Biochemist: What stands out at this site is a glutamate on a strand, an acidic spot among several basic residues. The target is a bacterial thioesterase domain-containing protein, and the binder is an antibody Fv. Both are numbered sequentially along the chains shown.

Target: MWETRIYYGDTDAGGVIYYANYLRYFEKSWFEYLAARGLSLVDWEKQGIYFIIKRVEVDYISPARYGEIIQVQTDVAQVTRASFTFHHRVILKDSGRLIAEGKNQMVCITVEGKLRRFPPEFLGRLQERGE
Starting binder: VH: EVQLVESGPSLVKPSQTLSLTCSVTGDSVTSGYWNWIRKFPGNKLEFMGYISSSGNTFYKPSLKSRISITRDTSKNQYFLQLNSVTAEDTATYYCARAGSTEEGGAGTMAYWGQGTSVTVSS VL: DIQMTQTTSSLSASLGDGITISCRASQDIRKYLNWYQQKPDGTVKLLIYYANKLQSGVPSRFSGSGSGTDYSLTISNLEQEDIATYFCQQSLHTSFTFGGGTKLEIK

Backbone model:
Amino acid sequence: MWETRIYYGDTDAGGVIYYANYLRYFEKSWFEYLAARGLSLVDWEKQGIYFIIKRVEVDYISPARYGEIIQVQTDVAQVTRASFTFHHRVILKDSGRLIAEGKNQMVCITVEGKLRRFPPEFLGRLQERGE
Amino acid sequence: EVQLVESGPSLVKPSQTLSLTCSVTGDSVTSGYWNWIRKFPGNKLEFMGYISSSGNTFYKPSLKSRISITRDTSKNQYFLQLNSVTAEDTATYYCARAGSTEEGGAGTMAYWGQGTSVTVSS
Amino acid sequence: DIQMTQTTSSLSASLGDGITISCRASQDIRKYLNWYQQKPDGTVKLLIYYANKLQSGVPSRFSGSGSGTDYSLTISNLEQEDIATYFCQQSLHTSFTFGGGTKLEIK
């Protein structure tokens, strides 16, 4: 789980989080999810194995404003040899109110850009009890 | 199999701090979400808060000024501290682990301890 | 906070019967609804999550349904071991709240 305070630069003219910034919050959160399991995308890239986000879905439930603190909870689901999905929940720390939900579908590719199966070691660590 | 066991005093005087320990086996407190829930006389359940795998906490707003949840990763334990208790804090206290993604995730209490009874009285 | 209401505080039924326990939320909870069983000895188990998904190890005679504000737990073919109190809980907001419980007795 990852958290941050909302600053002016995160907000739109209406004083709420600009809708596109949720994608950046999701990226930071799934990066931390992988890091907690010893998974470094840079290290895998050195082996010619690349990971990309193929699909993103976001549901905007309620606003969050400048000065508030959000927490981003991330889990994995729908794990196959070809893809898996990060599920994110964005909540207000003070109240627990749900702000947004998101999904990031991740796939694995070769240096030539061709789809491939995830390495078994990667999937093994991804699904460790650190979930 | 994950197992959780609550321990601590059964009697606490008003205005003191209630301190409880959850001892965890079969899983690490550095993974998942670790909750505290209490059941009042009359069978009402109240979620109190959690500590996440990253050490970040969430506290129920009504308790926020009095509650602290911490952990000791070397002993595989996590803790509840509730300050300035009154008779209204008399309850059975439970620790619980949230479910994995396949068990409904952070919003579930998939594995519960047995509970420990705490009375707040003079 | 989202209030969770179980209007039936106790039920009595016979072995082999089916029963339905109701739970209502004070607002739409988008199927973020869980069911728990607390046995007389005090042990608590998660039965159902996300309104209708069965927790591992829970018998298939348990099922959940509902959406919006109205949710139900159905237990078919009641067995002696089903004597317990059943609680619903919302997880839409992380300030989780529980229903008041429904006690099931088998005559």

That glutamate is E101. What holds it at the start?

Structural biologist: L:R30 forms a salt bridge with it, and L:Y32 hydrogen-bonds to it. Residues prefixed H: or L: belong to the binder; those without a prefix belong to the target. The structures and binding effects here are all computed, none measured, so any of them may be wrong.

Biochemist: The starting design is the current lead. The first candidate is H:Y33W/L:L92N. H:Y33, in CDR-H1, packs against M1 and Q73, while L:L92, in CDR-L3, hydrogen-bonds to R89 through its backbone. What's the binding outcome of the pair?

Structural biologist: A large predicted reduction, so the lead stays. The model finds no dependable pose, which leaves no new contacts to read. Tryptophan is bulkier than tyrosine and may not fit beside M1 and Q73, but L:L92N could share the blame.

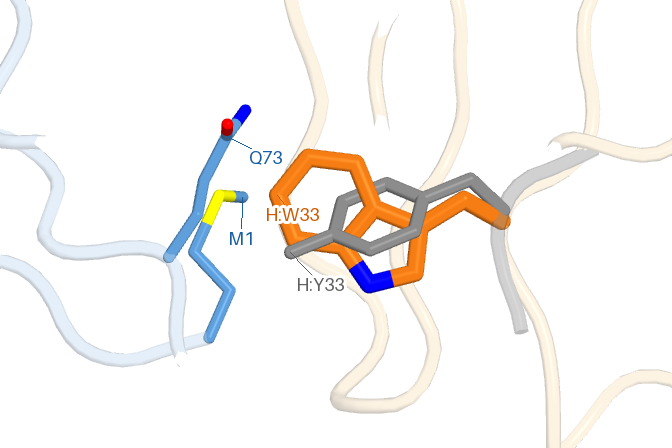
H:Y33W laid onto the earlier design's pose, with target residues M1 and Q73; the old side chain is gray, the new one orange and the target blue. Dashes in these pictures mark polar contacts in a single prediction; only those that persist from model to model count as bonds in the text.

Biochemist: Next, H:T57P/H:F58L, both in CDR-H2. H:T57 makes a backbone hydrogen bond to Q71, and H:F58 packs against K93, S95 and G96. Predict the consequence for target engagement.

Structural biologist: Probably much weaker engagement, and the lead is unchanged. Again the placement can't be trusted. Leucine gives up phenylalanine's aromatic ring, and proline stiffens the backbone where T57 makes its contact. Either could hurt; the pair doesn't separate them.

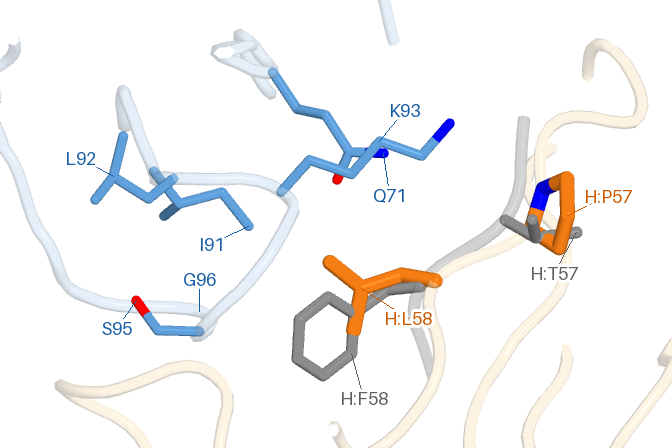
H:T57P and H:F58L laid onto the earlier design's pose, with target residues Q71, I91, L92, K93, S95 and G96.

Biochemist: If we introduced H:R97L/L:Y32D, should we expect the binder to improve? H:R97, in CDR-H3, only grazes R129. L:Y32, in CDR-L1, hydrogen-bonds to E101 and packs against it.

Structural biologist: No, expect a steep decline; the lead holds. No reliable pose emerges. The aspartate would put a negative charge near the already negative E101, a likely source of repulsion, though H:R97L comes along with it.

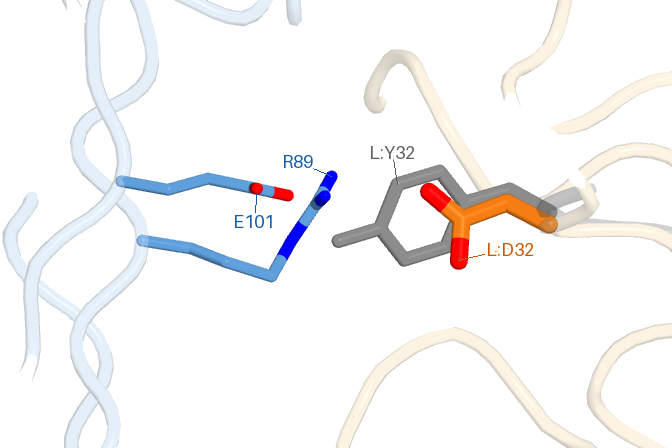
L:Y32D laid onto the earlier design's pose, with target residues R89 and E101.

Biochemist: Does H:F58P/H:S100N strengthen how the binder holds onto the target? H:F58 still covers K93, S95 and G96, and H:S100, in CDR-H3, has no lasting target contact.

Structural biologist: No, binding is predicted to get much weaker, and the lead stays put. The model can't place this candidate convincingly. Proline is smaller than phenylalanine and has no aromatic ring, so it probably covers that loop poorly. The asparagine's share is unknown.

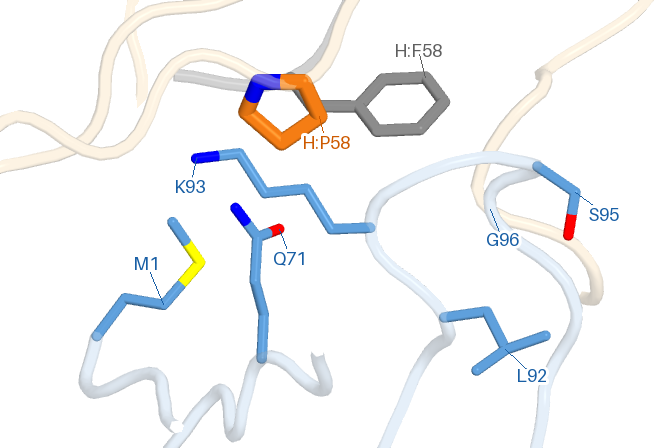
H:F58P laid onto the earlier design's pose, with target residues M1, Q71, L92, K93, S95 and G96.

Biochemist: Staying in CDR-H3, what's the binding outcome of H:S100A/H:E103L? Neither old residue has a steady contact with the target.

Structural biologist: A predicted improvement, so this candidate becomes the current lead. H:A100 now brushes D75 and H:L103 brushes H87. H:Y50 gains a hydrogen bond to Q71, while H:T101 loses its hydrogen bond and packing at V76. Contacts this faint don't really explain the gain, and the two swaps can't be told apart.

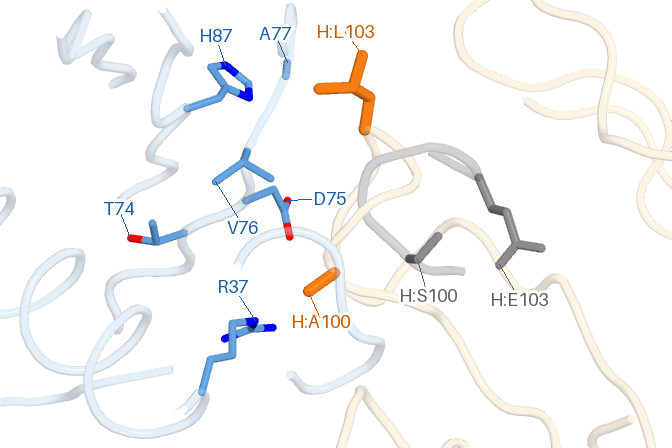
H:S100A and H:E103L, with the old binder laid onto the new pose and target residues R37, T74, D75, V76, A77 and H87.

Biochemist: Predict the consequence of H:T101M/H:A106T for target engagement. In this lead H:T101 skims D75 and V76, and H:A106 skims Q73.

Structural biologist: Probably no change in engagement, so the swaps aren't carried forward. Yet the contacts grow: H:M101 packs against Q73, T74, D75 and R89 and makes a backbone hydrogen bond to D75, H:T106 packs against Q73, and H:F58 reaches I91. L:H93 loses its hydrogen bond to the backbone of L98, which may offset some of that.

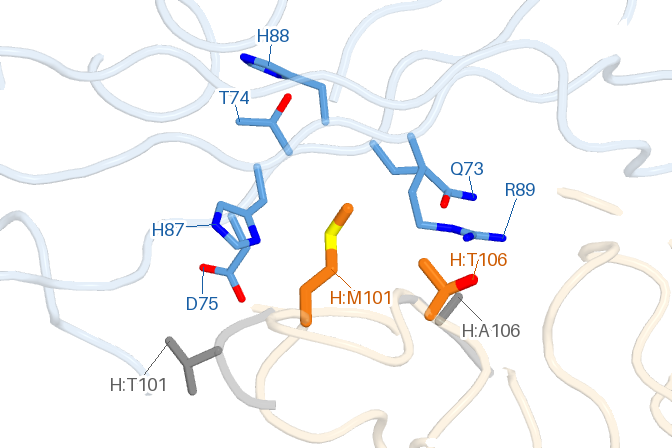
H:T101M and H:A106T, with the old binder laid onto the new pose and target residues Q73, T74, D75, H87, H88 and R89.

Biochemist: If we introduced H:G104S/L:T94N, should we expect the binder to improve? H:G104 has no steady contact. L:T94, in CDR-L3, packs against I91 and G96 and pairs backbone to backbone with G96.

Structural biologist: Yes, improvement expected, and this is the new lead. L:N94 keeps all of the threonine's contacts, and H:S104 just reaches D75. Elsewhere, H:L103 now packs firmly against H87, and H:E102 hydrogen-bonds to the backbone of Q78, though H:Y50 loses Q71. The firmer CDR-H3 contacts may contribute, but neither swap can claim them.

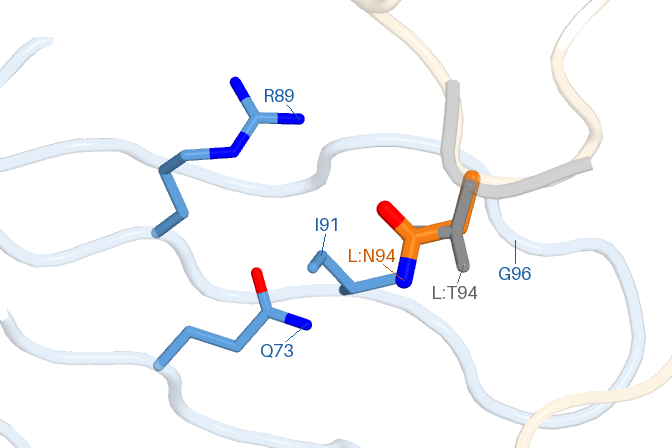
L:T94N with target residues Q73, R89, I91 and G96.

Biochemist: Does H:F58I/L:H93D strengthen how the binder holds onto the target? H:F58 packs against K93, S95 and G96 as before. L:H93 packs against R97 and L98 and hydrogen-bonds to the backbone of L98.

Structural biologist: No, a severe loss of binding is predicted, and the lead remains. The pose is too uncertain to interpret. Isoleucine is greasy but not aromatic, so the missing ring is a fair suspect. An aspartate near R97 looks favorable on charge alone, so charge offers no explanation.

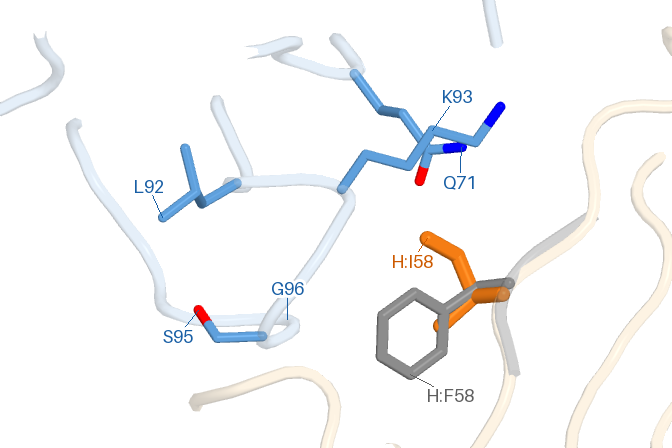
H:F58I laid onto the earlier design's pose, with target residues Q71, L92, K93, S95 and G96.

Biochemist: What's the binding outcome of H:Y50F/H:A110D? H:Y50, in CDR-H2, packs against M1 and hydrogen-bonds to Q73. H:A110, in CDR-H3, touches nothing steadily.

Structural biologist: An improvement, by prediction, and it becomes the lead. H:F50 keeps the packing on M1 but drops the Q73 hydrogen bond; H:D110 still makes no steady contact. H:S31 gains hydrogen bonds to R129, and L:Y32 now packs against H87. On the other side, H:N56 loses its packing on M1, and the hydrogen bonds from H:E102 to Q78 and L:H93 to L98 disappear. A nonpolar ring plausibly suits the methionine, but the pair shares the credit.

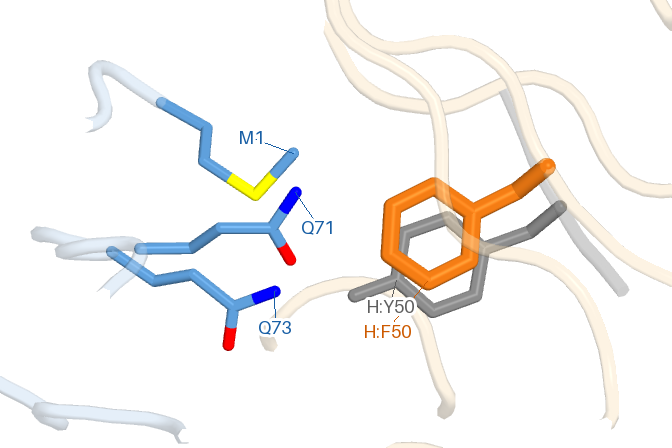
H:Y50F with target residues M1, Q71 and Q73.

Biochemist: Predict the consequence of H:E102L/L:S91P for target engagement. H:E102 packs against A77, and L:S91 makes a backbone hydrogen bond to R89.

Structural biologist: Probably far weaker engagement; the lead is kept. No trustworthy pose comes out. Proline's rigidity could disturb the backbone contact at L:S91, but the loss of charge at H:E102 can't be ruled out.

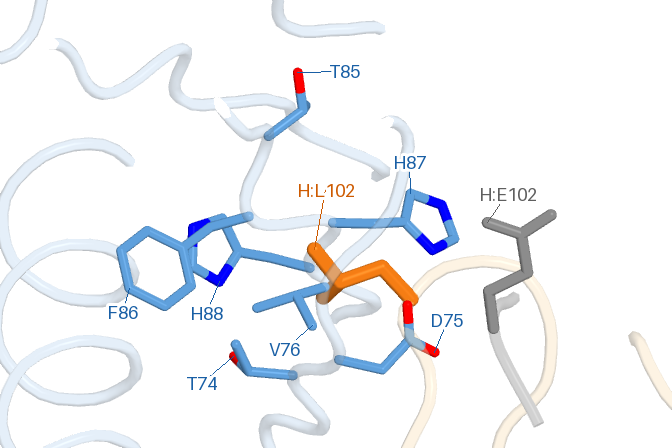
H:E102L laid onto the earlier design's pose, with target residues T74, D75, V76, T85, F86, H87 and H88.

Biochemist: If we introduced H:D27Q/H:Y33V, should we expect the binder to improve? H:D27, in CDR-H1, has a salt bridge with R129, and H:Y33 packs against M1 and Q73.

Structural biologist: No, expect a sharp decline, with the lead unchanged. The model is unsure where this binder sits. Glutamine has no charge to pair with R129, and valine is smaller than tyrosine and not aromatic. Both are plausible costs.

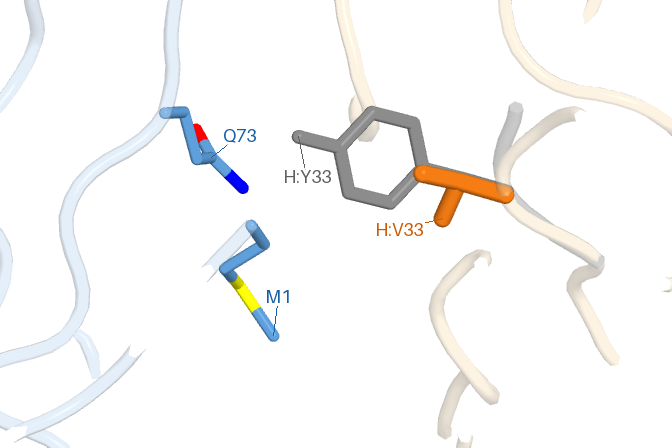
H:Y33V laid onto the earlier design's pose, with target residues M1 and Q73.

Biochemist: Does H:Y33Q/H:A106K strengthen how the binder holds onto the target? H:Y33 has the same two partners, and H:A106 lightly touches Q73.

Structural biologist: No, binding is predicted to get weaker, though less drastically, and the lead stays. H:Q33 has no steady contact, and H:K106 still only skims Q73. H:L103 gains packing on H88 and R89, but H:D27 and H:S31 lose their packing on R129, and H:S31 its backbone hydrogen bond there. Losing tyrosine's ring probably matters, with the lysine's effect unresolved.

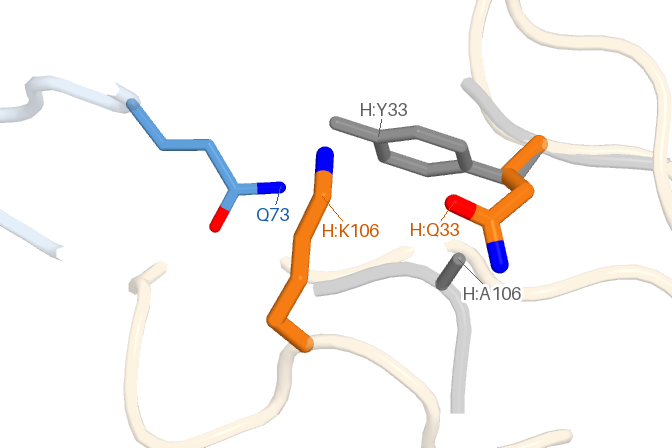
H:Y33Q and H:A106K, with the old binder laid onto the new pose and target residue Q73.

Biochemist: What's the binding outcome of H:S53T/H:F58L? H:S53, in CDR-H2, barely meets M1, and H:F58 keeps its hold on K93, S95 and G96.

Structural biologist: A large predicted reduction; the lead is retained. No pose is firm enough to describe. Leucine lacks the aromatic ring here too, though H:S53T may add to the damage.

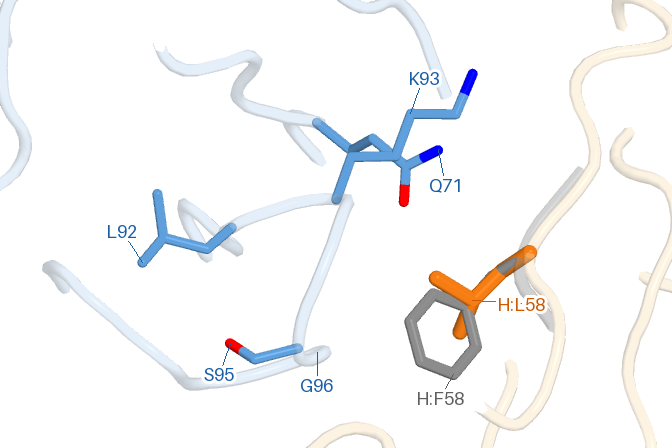
H:F58L laid onto the earlier design's pose, with target residues Q71, L92, K93, S95 and G96.

Biochemist: Predict the consequence of H:F50Y/L:Y32R for target engagement. H:F50 packs against M1. L:Y32 hydrogen-bonds to H87 and E101 and packs against H87, R89 and E101.

Structural biologist: Probably much weaker engagement, so the lead stands. H:Y50 recovers the Q73 hydrogen bond, and L:R32 forms a salt bridge with E101, but the tyrosine's packing on H87 and R89 is gone. H:Y33 and H:S52 also lose M1. Arginine brings positive charge close to basic R89, a possible penalty. Earlier leads carried H:Y50, so L:Y32R is the likelier problem, though not proven.

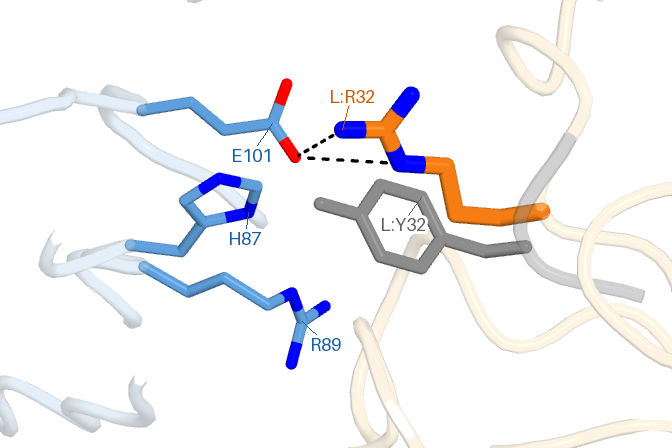
L:Y32R with target residues H87, R89 and E101.

Biochemist: Which design finishes as the overall best?

Structural biologist: The lead that carries H:S100A/H:E103L, H:G104S/L:T94N and H:Y50F/H:A110D. It is predicted to be far better than the start.

Final binder: VH: EVQLVESGPSLVKPSQTLSLTCSVTGDSVTSGYWNWIRKFPGNKLEFMGFISSSGNTFYKPSLKSRISITRDTSKNQYFLQLNSVTAEDTATYYCARAGATELSGAGTMDYWGQGTSVTVSS VL: DIQMTQTTSSLSASLGDGITISCRASQDIRKYLNWYQQKPDGTVKLLIYYANKLQSGVPSRFSGSGSGTDYSLTISNLEQEDIATYFCQQSLHNSFTFGGGTKLEIK

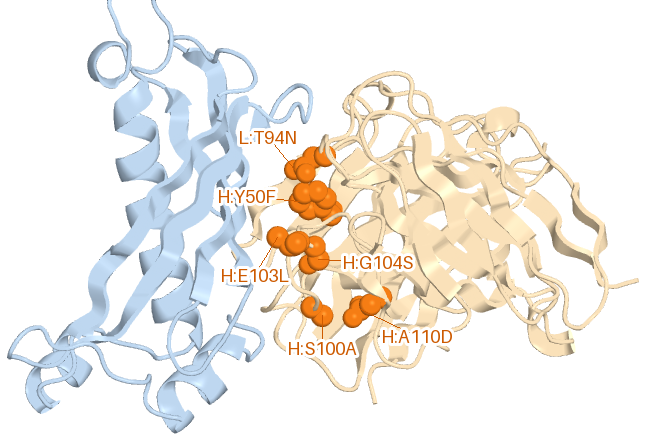
The whole final complex, with the target in pale blue, the binder in pale orange and the side chains that differ from the start as orange spheres.

Biochemist: So what does this target want from a binder?

Structural biologist: The predictions favor an aromatic ring at H:58 over the K93–G96 loop; leucine, isoleucine and proline all fare far worse, though always alongside another swap. They favor tyrosine at H:33, where tryptophan, valine and glutamine all lose ground, again in pairs. At H:50, a phenylalanine against M1 is a good choice, and tyrosine is workable.

For E101, keep L:R30's positive charge and L:Y32's tyrosine; neither aspartate nor arginine replaces that tyrosine well. An acid at H:27 suits R129, and H:K64 pairs with D94. In CDR-H3, leucine at H:103 is favored against H87, with its partners sharing the credit. Asparagine at L:94 keeps the backbone pairing with G96.

Be wary of proline at H:57 and L:91, where the backbone makes the contact. And don't simply count contacts: H:T101M/H:A106T adds several without a predicted gain.